# Side-chain substitutions in a minibinder against a CarD-like protein

The target was a CarD-like/TRCF RNAP-interacting domain-containing protein, and the starting design was a helical minibinder of 82 residues.

Target sequence: MYKVNSKVMHALHGLGTIESIEEKDILGSVSTFAVVAFDKMQVMVNLNSRNSSIRNPITQEGVDGVMDHLRNCTPELPNNHNQRHKMILELIKSGDIEKTCLVVKGLTLLSQKRDLAARDAKALEQGMRLLSEELGNAVGSAPEHLLDTLTQTCLENEKELVSA

Starting design: MREEEIEAFARKLARVFLDKYEIPFRLARRNPGRYVLLSYRVEREIVEAFRKAFPGLEERRIQRLAEEVVEVVADEVNRRMR

Backbone model:
């Protein structure tokens, strides 16, 4: 159950805070909505929806599992720009942190091979912000402090191969 | 009008930030963590610039304006990297 001042994760907007919970009568049907504040905007989320766009953020106990997944996952992003963009949107929109890891790692690896197209660079930044905000909340760290660790984790096996 | 002043300020700010940050972004293009860190810094500086220039503007409006400026700067940096 969500409460005022609770932290929540939105699939696209990242870590937010519930500012209010309101009931609205829409055409004779009463629904409960959360007003969620993010740095850039507020979003109203229907809490009675079965496909809510928010979830509870991971806790500290889940951090190691996410980092292990980022380290070990093998993303395979399409070579075609439009197909890659569509897959990235689907992965991020799912709200699944492990799928966001696939986007971040896949685009981080691509960035080592060539300059990213504008859409890819924007998606990588979005994914990095999503991961750093949620993981930072879980460990009590500012997102900025996790960015280097996230990048190095994506590259861990590549550096080992090169140095060998 | 007020809107024209805001738009002129936004265009000036985009040029100033492009001049200031193009090289740092170019140097960070292979380091996603550093790129995002710069992006956080640019975003905060642009928001503060709007707050200082237009102290009566609603915060949500300032955030939207700053987002537009950040996007213009980022798009131009990416275009120039080619």

All structures and changes in binding described here were predicted by computation, not observed in experiments.

The binder's second helix lay against a helical face of the target. Its Pro32 rested on target Thr108 and Leu124, and its Val36 on Glu125, Met128 and Leu147. In the preceding loop, binder Arg29 and Arg30 formed salt bridges with target Asp115. The third helix reached target Lys122 and the stretch from Lys40 to Gln42.

Each round made substitutions in the best binder so far, called the reference, and was judged against it.

## 1. Positions 29, 37 and 78

Arginine 29 to threonine, leucine 37 to valine and asparagine 78 to leucine gave far lower predicted affinity. In the reference, Arg29 paired with target Asp115, Leu37 lay against Glu144 and Leu147, and Asn78 grazed Ala118 and Ala121. The variant could not be placed reliably on the target. Lost charge and shorter reach may both have contributed.

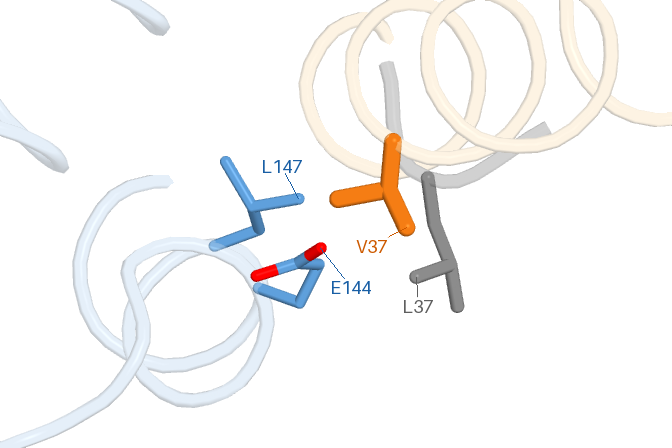
Leucine 37 to valine, overlaid on the reference pose near target Glu144 and Leu147, with the old side chain gray, the new one orange and target residues blue. Here and below, any dashes link polar atoms that lie close in one sampled model; the discussion ignores those that don't recur across predictions.

## 2. Positions 60 and 63

With arginine 60 to methionine and glutamine 63 to isoleucine, the design ranked far lower. Arg60 had touched target Met41 and hydrogen-bonded to Gln42, while Gln63 brushed Asp39 and Lys40. No dependable pose emerged, perhaps because two nonpolar side chains together suited this largely polar patch poorly.

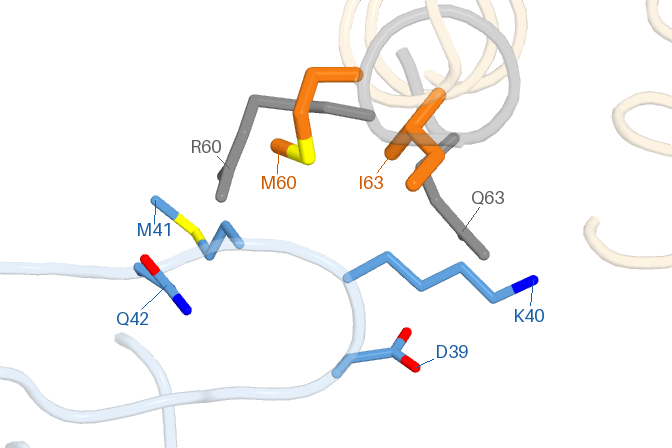
Arginine 60 to methionine and glutamine 63 to isoleucine, beside target Asp39, Lys40, Met41 and Gln42.

## 3. Positions 30, 37 and 67

Arginine 30 to tryptophan, leucine 37 to alanine and glutamate 67 to aspartate ranked far lower. Besides pairing with target Asp115, Arg30 had hydrogen-bonded to the backbone of Ser111 and Arg114, a network that tryptophan seemed unlikely to reproduce. However, the pose was uncertain, and Leu37's packing and Glu67's contact with target Lys40 were also at stake.

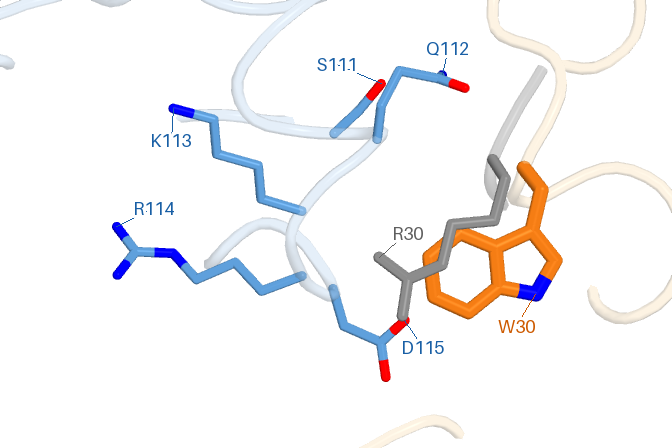
Arginine 30 to tryptophan, beside target Ser111 through Asp115.

## 4. Positions 33 and 39

After glycine 33 to alanine and serine 39 to leucine, predicted affinity was far lower. The backbone of Gly33 had hydrogen-bonded to target Thr151, and Ser39 had bonded to Glu125 and Arg129. The new contacts were unresolved, but a methyl group could have crowded the close backbone approach, and leucine lacked serine's hydroxyl.

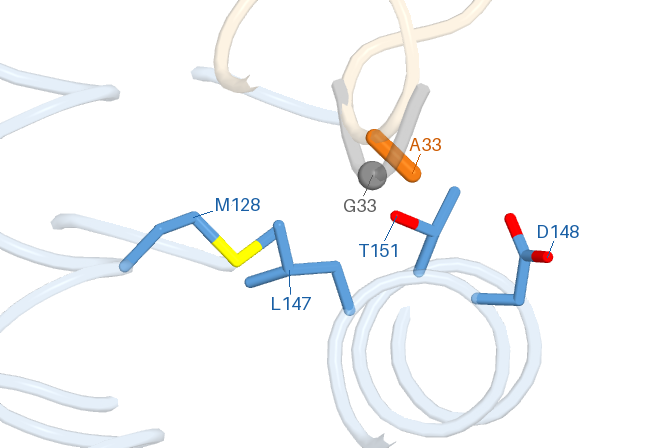
Glycine 33 to alanine, among target Met128, Leu147, Asp148 and Thr151.

## 5. Positions 31 and 60

The variant combining asparagine 31 to histidine with arginine 60 to threonine ranked far lower. Asn31 had only skimmed target Thr151, whereas Arg60 had engaged Met41 and Gln42. Without a trustworthy pose, the contacts did not reveal which substitution mattered.

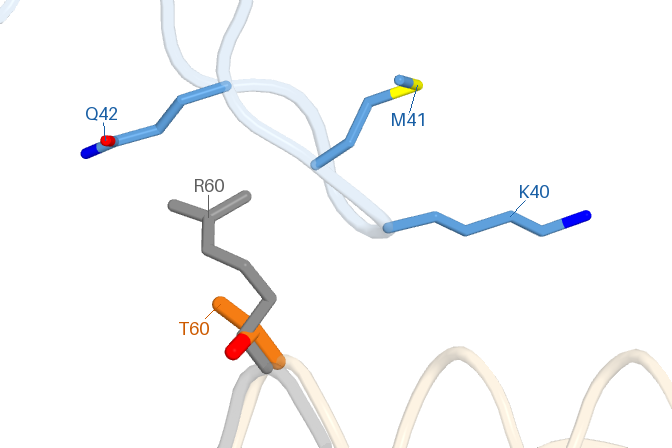
Arginine 60 to threonine, overlaid on the reference pose near target Lys40, Met41 and Gln42.

## 6. Positions 29 and 40

Arginine 29 to glutamate and tyrosine 40 to phenylalanine left predicted affinity far lower. The binder's placement became uncertain. Phenylalanine retained the ring that had lain against target Arg129, Glu144 and Leu147, while glutamate reversed the charge facing Asp115. Repulsion was a plausible cause, although the missing hydroxyl was not tested separately.

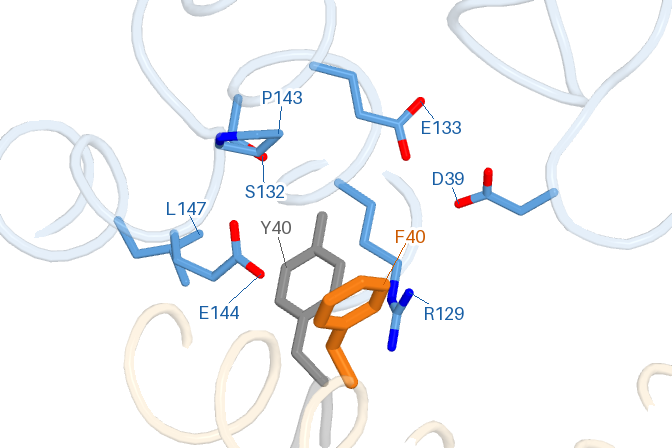
Tyrosine 40 to phenylalanine, overlaid on the reference pose near target Arg129, Glu144 and Leu147.

## 7. Positions 30 and 67

This round changed arginine 30 to lysine and glutamate 67 to asparagine, and the design ranked far lower. No reliable complex was obtained. Lysine kept the charge that had paired with target Asp115, but may have lacked the geometry for arginine's hydrogen bonds. Asparagine removed a negative charge beside target Lys40.

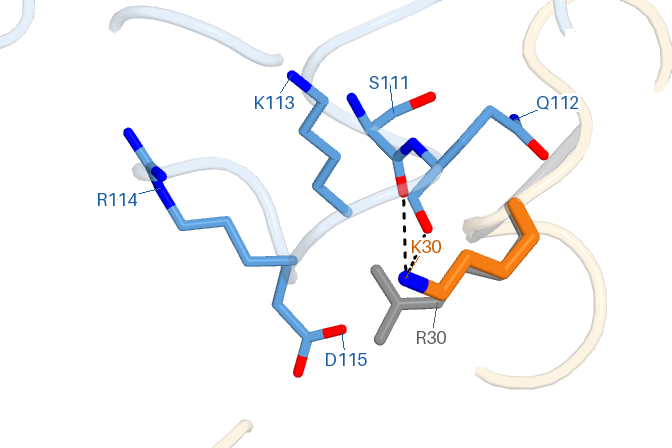
Arginine 30 to lysine, beside target Ser111 through Asp115.

## 8. Positions 29, 43 and 81

With arginine 29 to asparagine, glutamate 43 to lysine and methionine 81 to lysine, predicted affinity was far lower. Arg29 had paired with target Asp115, which Met81 scarcely reached, and Glu43 had bridged Lys40 and Arg129. The variant had no convincing pose, possibly because it gave up those salt bridges and brought lysine to a positive patch. The starting design remained the reference.

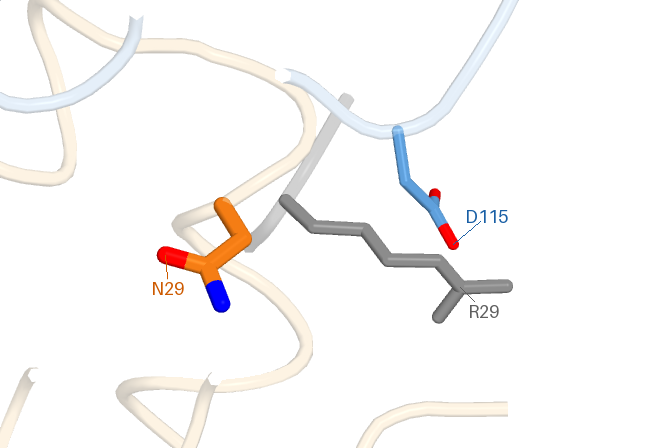
Arginine 29 to asparagine, overlaid on the reference pose near target Asp115.

## 9. Positions 63 and 67

Glutamine 63 to lysine and glutamate 67 to aspartate ranked higher, and both were carried forward. Where Gln63 had made only glancing contact, Lys63 lay against target Asp39 and formed a salt bridge. Asp67 kept the packing against target Lys40 and added a salt bridge to it. Matching these adjacent, opposite charges probably explained the gain. Asp67 had also appeared in round 3, a reminder that a combination's result need not apply to each member.

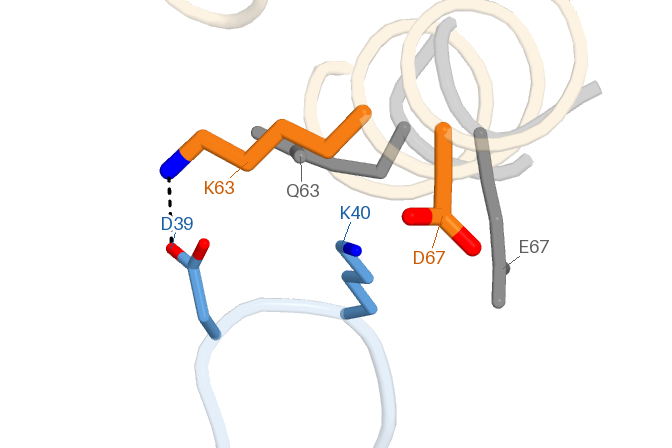
Glutamine 63 to lysine and glutamate 67 to aspartate, beside target Asp39 and Lys40.

## 10. Positions 37 and 78

Leucine 37 to arginine and asparagine 78 to arginine gave higher predicted affinity, and both entered the reference. Position 37 exchanged packing against target Glu144 and Leu147 for a salt bridge with Asp148. Position 78, which had touched target Ala118, now reached Ala121 too. Together these gains apparently outweighed the loss of Arg30's hydrogen bond to the backbone of target Arg114.

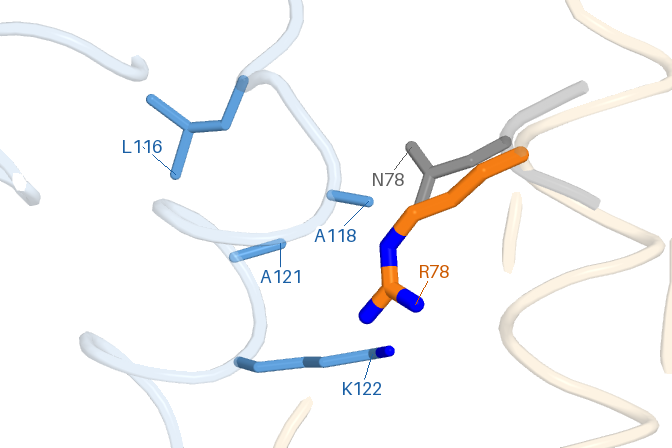
Asparagine 78 to arginine, near target Leu116, Ala118, Ala121 and Lys122.

## 11. Positions 30, 39 and 78

After arginine 30 to phenylalanine, serine 39 to threonine and arginine 78 to alanine, the design ranked lower. Phe30 kept only a backbone hydrogen bond to target Gln112, losing contact with Ser111, Arg114 and Asp115. Ala78 made no lasting contact, while Thr39 preserved the hydrogen bonds to target Glu125 and Arg129. Losing the arginines was therefore the likelier cause, despite new contacts from binder Arg60 and Glu71.

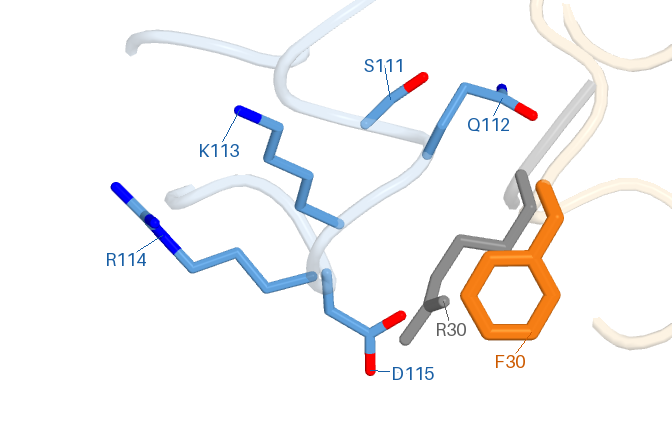
Arginine 30 to phenylalanine, beside target Ser111 through Asp115.

## 12. Positions 33, 63 and 64

Glycine 33 to phenylalanine, lysine 63 to asparagine and arginine 64 to glutamate ranked far lower. No pose could be trusted. As in round 4, a side chain at position 33 may have obstructed the approach to target Thr151. The variant also removed Lys63, the partner of target Asp39, and Arg64, which had hydrogen-bonded to the backbone of target Lys40.

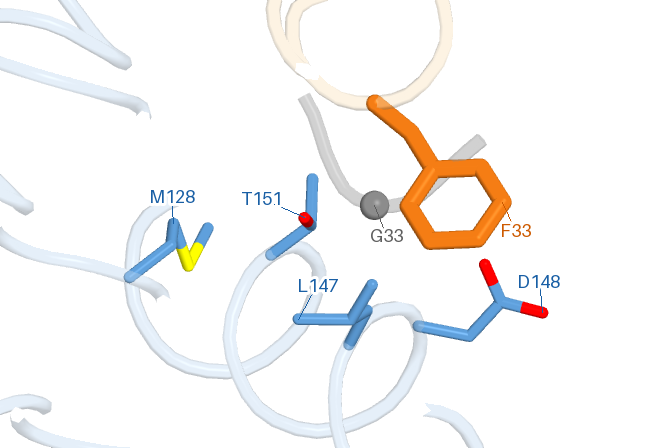
Glycine 33 to phenylalanine, among target Met128, Leu147, Asp148 and Thr151.

## 13. Positions 29, 44 and 60

With arginine 29 to lysine, arginine 44 to tyrosine and arginine 60 to glutamine, predicted affinity was essentially unchanged, and the reference stood. Lys29 maintained the salt bridge to target Asp115. Tyr44 lost the bridge to target Glu144, and Gln60 no longer rested on Lys40, Met41 and Gln42. Elsewhere, Arg30 regained its bond to target Arg114, but other contacts lapsed, including Glu71's salt bridge to target Lys122. The contacts did not explain why these losses cost so little.

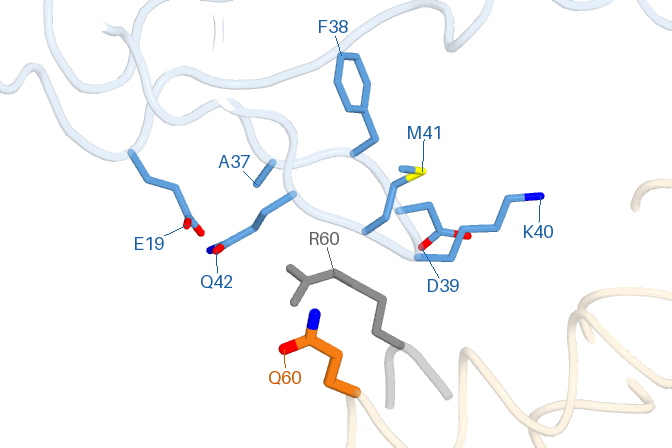
Arginine 60 to glutamine, near target Glu19 and Ala37 through Gln42.

## 14. Positions 28, 31 and 40

Alanine 28 to valine, asparagine 31 to aspartate and tyrosine 40 to methionine ranked higher, and all were kept. Met40 covered target Arg129, Glu144 and Leu147 as tyrosine had, position 28 still made no persistent contact, and Asp31 sat near the like charge of target Asp148. Binder Arg60 gained a hydrogen bond to the backbone of target Phe38 and Glu71 settled against Lys122, while Ser39 lost its bond to target Arg129. Flexible methionine may have eased the fit, but the contacts offered no clear explanation.

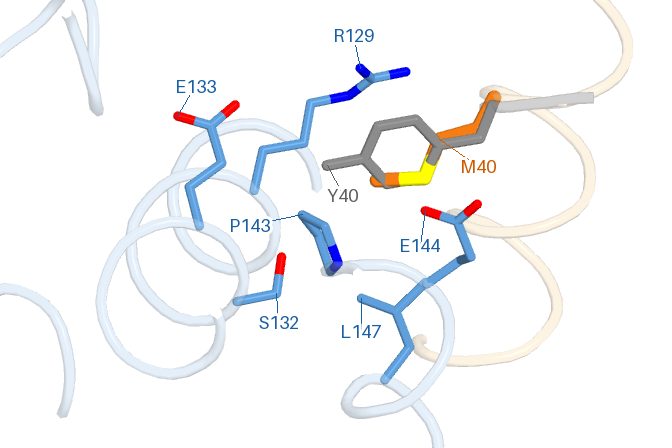
Tyrosine 40 to methionine, near target Arg129, Glu144 and Leu147.

## 15. Positions 32, 63 and 78

Proline 32 to alanine, lysine 63 to tyrosine and arginine 78 to leucine made predicted affinity far lower. Pro32 had fitted against target Thr108 and Leu124, Lys63 had paired with Asp39, and Arg78 had lain across Ala118 and Ala121. The variant could not be positioned with confidence, and reduced packing and lost charge were both possible causes.

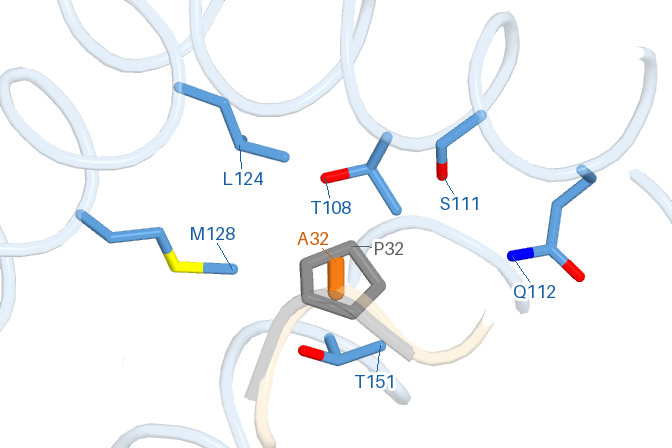
Proline 32 to alanine, near target Thr108, Leu124 and Met128.

## The final design and the target's preferences

The best design came from round 14 and ranked far higher than the start, with a confidently predicted interface. Its new residues were Val28, Asp31, Arg37, Met40, Lys63, Asp67 and Arg78.

Final design: MREEEIEAFARKLARVFLDKYEIPFRLVRRDPGRYVRLSMRVEREIVEAFRKAFPGLEERRIKRLADEVVEVVADEVRRRMR

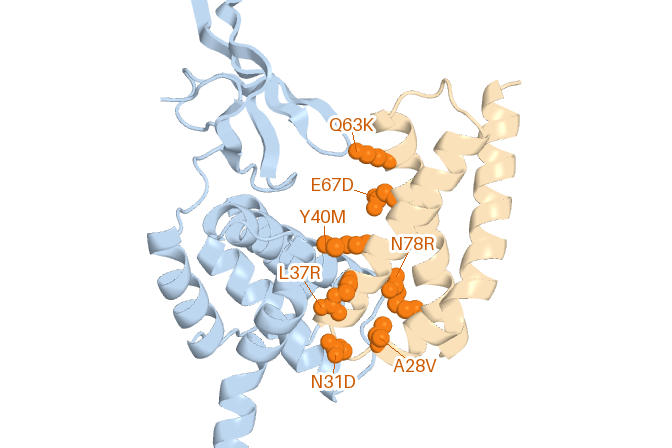
The final complex, with the target pale blue, the binder pale orange and side chains that differ from the start as orange spheres.

The predictions favored a close-fitting center on the binder's second helix: Pro32 against target Thr108 and Leu124, Gly33 beside Thr151, Val36 and Met40 against Leu147, and a small hydroxyl side chain at position 39 facing Glu125.

Around it, they favored complementary charges. Positive binder residues at 29 and 30 faced target Asp115, with lysine apparently tolerated at 29 and arginine preferred at 30. Binder Arg37 met target Asp148, and Lys63 met Asp39. Acidic binder residues at 43, 67 and 71 served target Lys40, Arg129 and Lys122, while the long Arg78 reached target Ala118 and Ala121. Positions 44 and 60 tolerated change in one combination.

The predictions disfavored variants that enlarged Gly33, replaced Arg30 or Pro32, removed the positive charge at 29 or 63, or reversed the charge at 43 or 64. Because every round combined substitutions, each of these preferences remained an inference.